Engineer: The target is the bacterial molybdopterin synthase sulfur carrier subunit: MRITVLLFAHLADAFGVRSLSLDLPEGAMAGDVLEALIRRAPQAAPFRDRLAVAVDERYAPADQPLREGAVVAVIPPVSGG

The starting nanobody, numbered sequentially along its chain, is: QVQLVESGGGSVQAGGSLRLSCAASGSDYGFFAMGWYRQAPGKQRELVAAISLAGNTNYADFVKGRFTISRDNAKNTVYLQMNSLKPEDTAVYYCKASDYDPDIPGRLVDYWGQGTQVTVSS

Co-folded model of the target and the binder:
Amino acid sequence: MRITVLLFAHLADAFGVRSLSLDLPEGAMAGDVLEALIRRAPQAAPFRDRLAVAVDERYAPADQPLREGAVVAVIPPVSGG
Amino acid sequence: QVQLVESGGGSVQAGGSLRLSCAASGSDYGFFAMGWYRQAPGKQRELVAAISLAGNTNYADFVKGRFTISRDNAKNTVYLQMNSLKPEDTAVYYCKASDYDPDIPGRLVDYWGQGTQVTVSS
Repeated sequence: MRITVLLFAHLADAFGVRSLSLDLPEGAMAGDVLEALIRRAPQAAPFRDRLAVAVDERYAPADQPLREGAVVAVIPPVSGG
Repeated sequence: QVQLVESGGGSVQAGGSLRLSCAASGSDYGFFAMGWYRQAPGKQRELVAAISLAGNTNYADFVKGRFTISRDNAKNTVYLQMNSLKPEDTAVYYCKASDYDPDIPGRLVDYWGQGTQVTVSS
């Protein structure tokens, strides 16, 4: 399946883009997006546990299934809560 | 040149068990995803189970807890433990490995094994 990934802040800077298209295997979940980004840009690995994923504008758990054409935002942690 | 070699197929009575293995060579750093598909005669190839490099698993609905996928990243090997086998599980089982193209950002490349026959008799 193919999805759109939205990148922000230091991730956008690291990838040089604010969005990208990403292929995922059949049956992929929201957490697989983070792992795909880290595989492409290993410098993101230290942030793995601090990043949140939103699918179609809603925060999603790592095990949420994805569908063709989903828009997945990878969101850095919010300071101060 | 990536090569995938399946093993562990064969014939078994209904209710029996088999363990499939798929060893990948030609890559020393593992694959983003590995998995098992099956194809019965006259049917389309369908997902059985998949596992990511991080260990996230996905099973087809027909598995219903009977099969377990696992991987050994050090050996570039994926396994499918198949329990409580039914005649409906008779098919050629294919190993698939996927990884990102180094030159085309976001493009996933799939590699397939030759398939191993699983036959479940009643």

Analyst: All structures and outcomes here are model-based predictions, untested by experiment.

Engineer: Classify the binder variant A54D/L108F as affinity-enhancing, affinity-reducing or neutral toward the target.

Analyst: Strongly affinity-reducing, by prediction, so the starting design stays. There, A54 in CDR2 rests against the target's E35, and L108 in CDR3 lies along target residues D23, L24 and P25. An aspartate beside E35 might be repelled, but the variant has no reliable pose to confirm that.

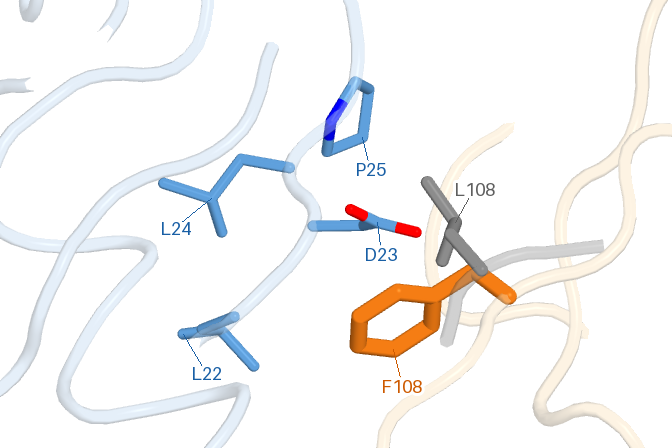
L108F overlaid on the earlier design's pose near target L22 to P25, with the old side chain gray, the new one orange and target residues blue. In every panel, a dashed line is a polar contact in that particular model; the text goes by what most predictions agree on, which may be fewer bonds.

Engineer: With R107M/L108I, does the binder become less sticky?

Analyst: Yes, far less sticky in the prediction. R107 in CDR3 forms a salt bridge with the target's D23, though it also sits near the like-charged target R2. Methionine cannot make that bridge, and isoleucine changes the shape at 108. No dependable pose emerges, so either edit could be responsible.

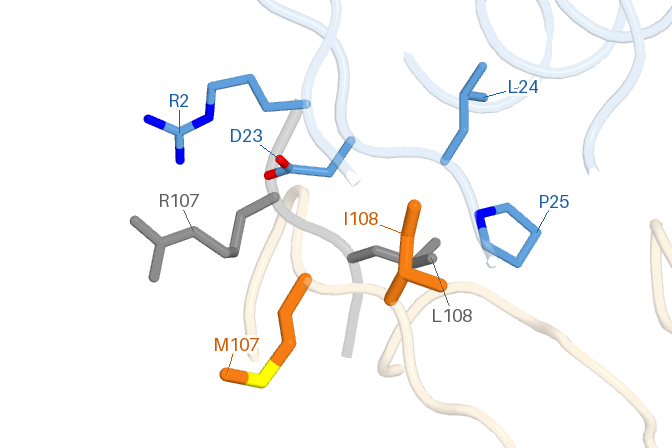
R107M/L108I beside target R2, D23, L24 and P25.

Engineer: Could A33L/N56Y cost the binder some of its grip?

Analyst: No, the predicted grip tightens greatly, and this becomes the current lead. In CDR1, L33 keeps alanine's contact with target P25 and reaches G27 too. In CDR2, Y56 gives up asparagine's hydrogen bond to target D32 and lies against M29, G31 and A62, while the binder's S52 picks up a bond to D32. Larger side chains plausibly cover these target loops better, though the two edits share the credit.

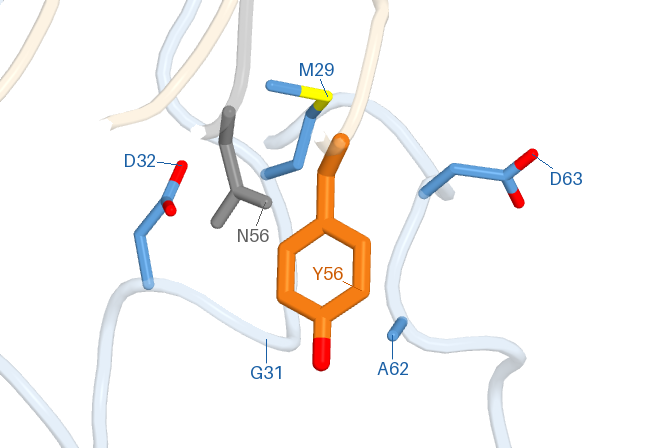
N56Y among target M29, G31, D32, A62 and D63.

Engineer: How would you classify G106W/L108Y?

Analyst: Affinity-enhancing, as modelled, and both edits join the current lead. G106 in CDR3 only grazes target D23. W106 reaches the target's F15, L20, L22, L37 and R40, and forms a backbone-to-backbone hydrogen bond with D23. Y108 keeps leucine's contacts with D23 to P25. Covering that largely hydrophobic patch between strand and helices looks like the gain, although neither edit appears alone.

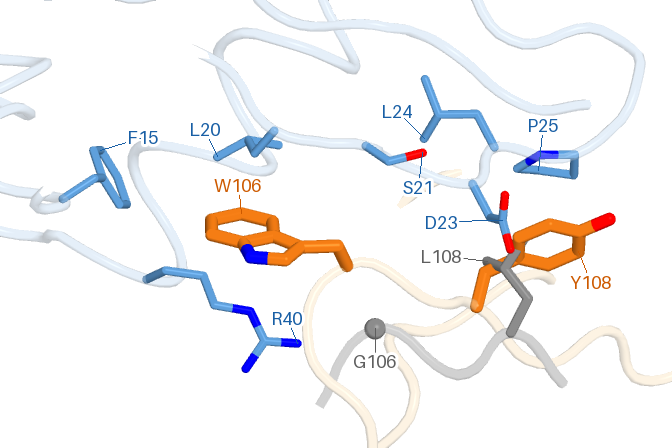
G106W/L108Y with target F15, L20, S21, D23, L24, P25 and R40.

Engineer: Does S52G/P105L make the binder less sticky?

Analyst: No, it is predicted to be about equally sticky, and neither edit is kept. In the current lead, S52 only brushes target M29 and D32, and glycine does the same. L105 in CDR3 sits more firmly against target R40 than proline does, but small gains and losses elsewhere may offset each other.

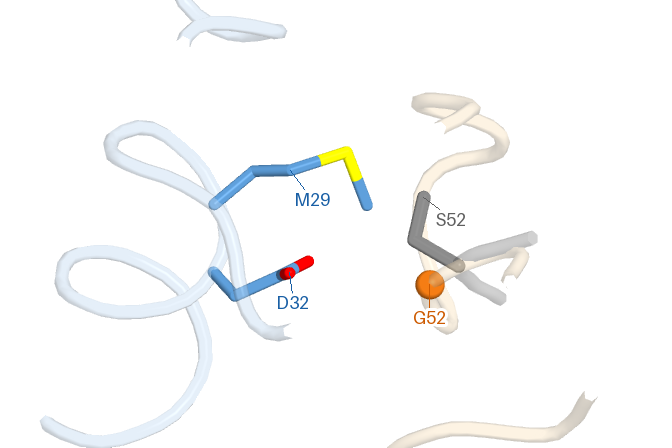
S52G near target M29 and D32.

Engineer: Could Y29W/W106D weaken the grip?

Analyst: Yes, the computed grip loosens sharply. Y29 in CDR1 leans on target R39, whereas W29 finds no lasting contact. D106 gains a salt bridge with target R40 but abandons F15, L20, L22, L37 and the backbone bond to D23. An exposed charge pair is probably poor compensation for that hydrophobic packing.

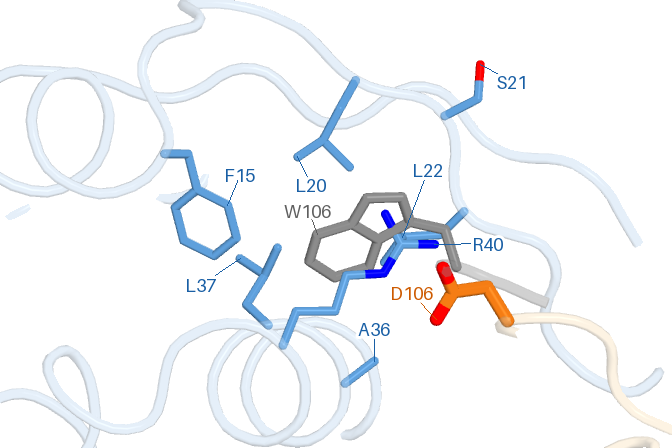
W106D facing target F15, L20, S21, L22, A36, L37 and R40.

Engineer: Is Y29N/L33Y enhancing, reducing or neutral?

Analyst: Strongly affinity-reducing, according to the prediction. N29 replaces the packing on target R39 with a hydrogen bond from its backbone. L33 sits on target G27 and A28, while Y33 contacts P25, A28 and D32, hydrogen-bonding to the last. Meanwhile the binder's F32, Y37 and A50 lose interactions with the target's P25 to G27 loop. The bulkier ring may unseat that loop despite the new bonds.

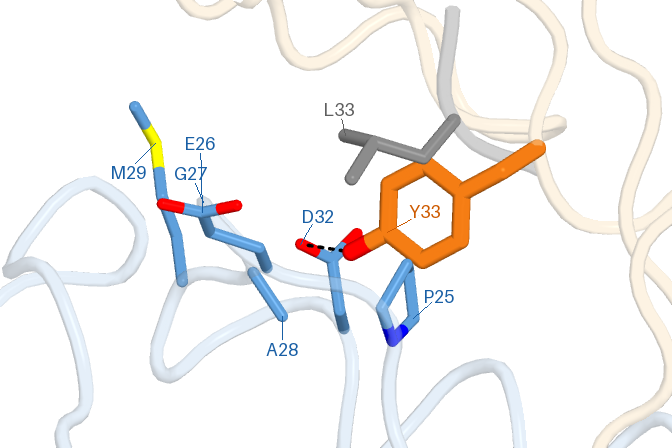
L33Y beside target P25 to M29 and D32.

Engineer: With Y29H/P105W, does the binder lose stickiness?

Analyst: No, it is expected to become stickier, and both edits enter the current lead. H29 lets go of target R39. W105, where proline hardly reached R40, now covers target F15, L20, L37 and R40. It takes over most of that patch from W106, which keeps L22 and the backbone bond to D23. Two tryptophans sharing the surface probably explain the gain. Dropping the contact at 29 seems tolerable, which also points to W106D as the earlier problem.

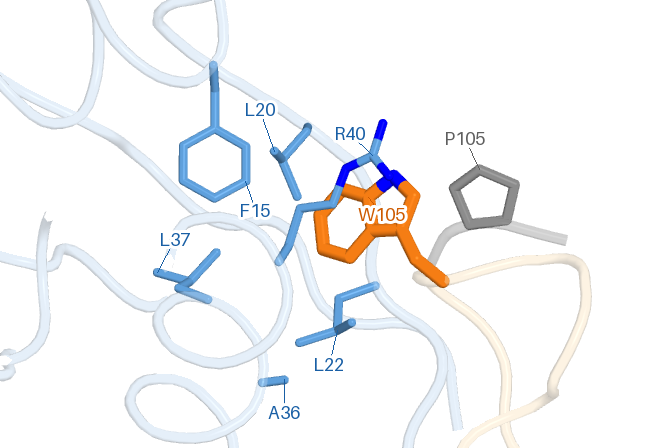
P105W against target F15, L20, L22, A36, L37 and R40.

Engineer: Could W105Y/D110L cost some grip?

Analyst: Yes, the predicted grip loosens greatly, and the complex has no trustworthy pose. Tyrosine offers the target's hydrophobic patch a smaller ring and a polar hydroxyl. D110 in CDR3 only skims target P25, but replacing it might disturb the binder's own loop. The two effects cannot be separated.

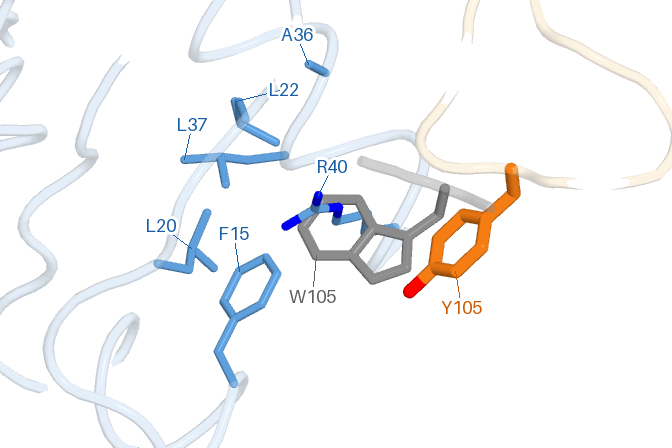
W105Y near target F15, L20, L22, A36, L37 and R40.

Engineer: Where does F32K/Y108W fall?

Analyst: It is predicted to be strongly affinity-reducing. The binder's F32, in CDR1, and Y108 both press on target L24 and P25. Lysine would bring charge to that nonpolar contact, and tryptophan might crowd it, but both ideas are conjecture without a credible pose.

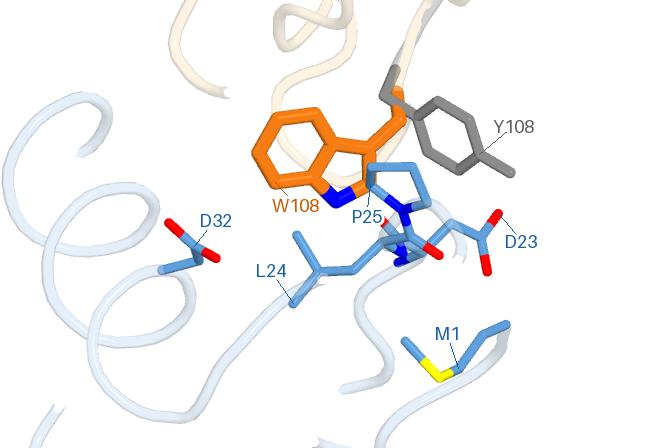
Y108W overlaid on the earlier design's pose, with target M1, D23, L24, P25 and D32.

Engineer: Is the binder less sticky with Y100R/R107K?

Analyst: Yes, less sticky as modelled. Y100 in CDR3 rests on A36 and R39 of the target's helix, while R100 keeps only R39, itself positively charged. K107 preserves arginine's charge yet scarcely reaches target D23, and the salt bridge disappears. Arginine's length and broad tip may matter as well as its charge.

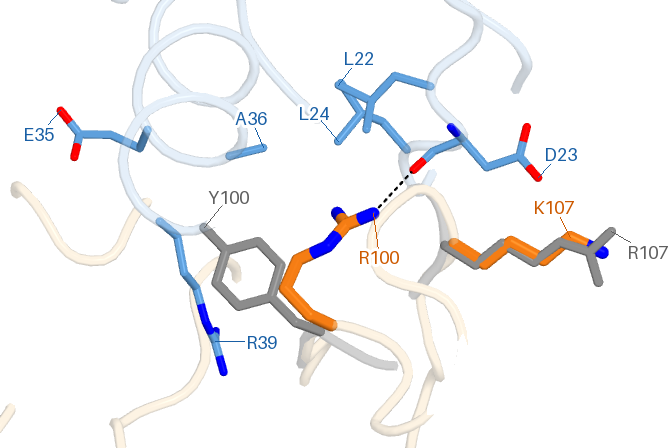
Y100R/R107K with target L22, D23, L24, E35, A36 and R39.

Engineer: Might Y100M/Y108P loosen the grip?

Analyst: Yes, and by a wide margin in the prediction. M100 exchanges tyrosine's seat on target A36 and R39 for glancing contacts. P108 still touches target D23 to P25, but proline restricts the backbone and lacks an amide hydrogen. The binder's W105 also loses target L20, and L33 loses A28, suggesting that the fit shifts more widely.

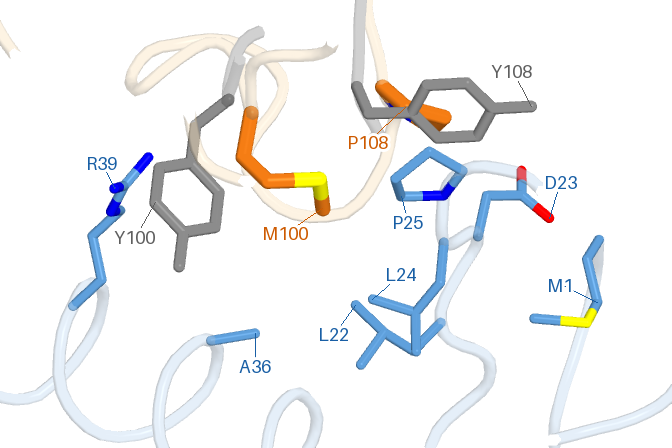
Y100M/Y108P with target M1, L22 to P25, A36 and R39.

Engineer: Which class fits Y100F/R107D?

Analyst: Affinity-reducing, by prediction. F100 retains tyrosine's contacts with target A36 and R39 and adds E35. D107 replaces the salt bridge with a negative charge close to the target's negative D23. That repulsion is the likelier cause, although phenylalanine is never seen on its own.

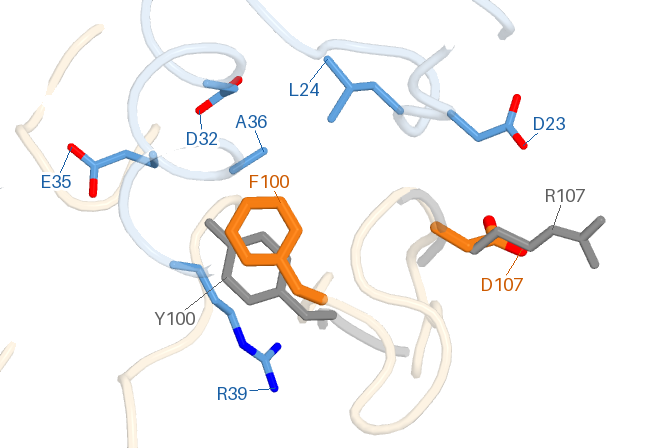
Y100F/R107D with target D23, L24, D32, E35, A36 and R39.

Engineer: Does R107H/D110F leave the binder less sticky?

Analyst: Yes, much less sticky, as computed. Histidine is shorter than arginine and mostly uncharged, so it is a weak partner for target D23. F110 puts a large ring where aspartate hardly meets target P25. With no convincing pose, the contacts cannot assign the blame.

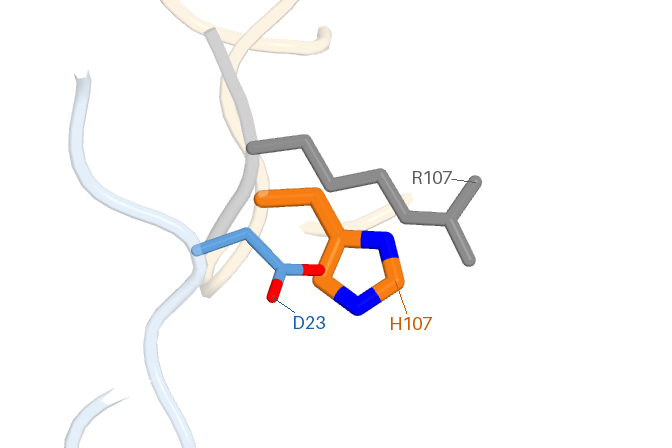
R107H beside target D23.

Engineer: Could S52G/R107H cost the binder grip?

Analyst: Yes, the expected grip loosens severely. G52 brushes target M29 and D32 just as serine does, while H107 loses the salt bridge and holds no persistent contact. S52G appeared earlier in a neutral variant, so R107H is the main suspect. Charge is probably not the whole story, since the variant with aspartate here suffers less.

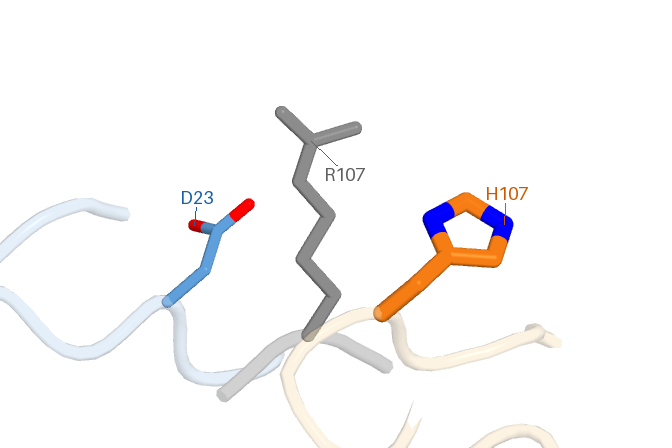
R107H and target D23.

Engineer: How do you classify Y56G/Y100K?

Analyst: Strongly affinity-reducing in the prediction. Y56 now spans target M29, A62 and D63, whereas glycine retains only a faint touch on M29. K100 leaves target A36 and R39 and settles nowhere else. Two aromatic contacts vanish together, and both losses may contribute.

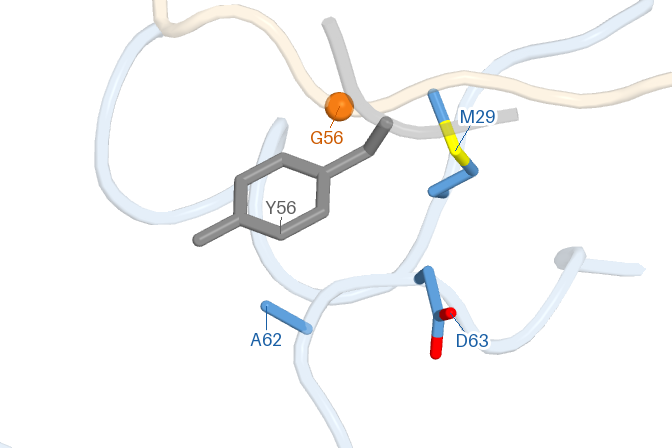
Y56G near target M29, A62 and D63.

Engineer: Which design is best overall?

Analyst: The current lead, carrying Y29H/A33L/N56Y/P105W/G106W/L108Y. It is predicted to bind far better than the starting design, with a confidently modelled interface. Its sequence is: QVQLVESGGGSVQAGGSLRLSCAASGSDHGFFLMGWYRQAPGKQRELVAAISLAGYTNYADFVKGRFTISRDNAKNTVYLQMNSLKPEDTAVYYCKASDYDPDIWWRYVDYWGQGTQVTVSS

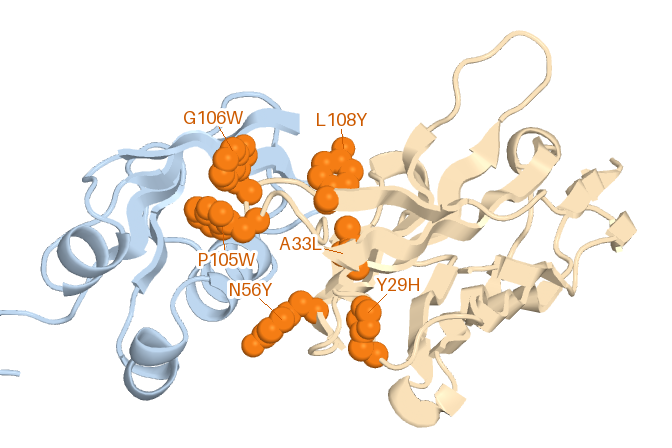
The whole final complex, with the target pale blue, the binder pale orange and side chains that differ from the start as orange spheres.

Engineer: What does this target want from a binder?

Analyst: The predictions favor large hydrophobic rings over the target's F15, L20, L22 and L37, supplied here by tryptophans at binder positions 105 and 106. Next to them, they favor a backbone hydrogen bond from 106 and an arginine at 107, both engaging target D23. The binder's F32 and Y108 cover target L24 and P25, and an aromatic ring at 100 suits A36 and R39.

Around the target's E26 to M29 loop, they favor leucine at binder position 33 and tyrosine at 56, which also reaches target A62 and D63. The binder's Y37, N58 and K96 hydrogen-bond to that loop's backbone. Positions 29 and 52 appear to contribute little directly.

They disfavor trading hydrophobic packing for charge, replacing R107, stripping the rings from 56 or 100, and enlarging 33 to tyrosine. Position 108 also calls for caution, since only tyrosine appears there in an improved variant. Because every variant pairs two edits, these single-position preferences remain inferences.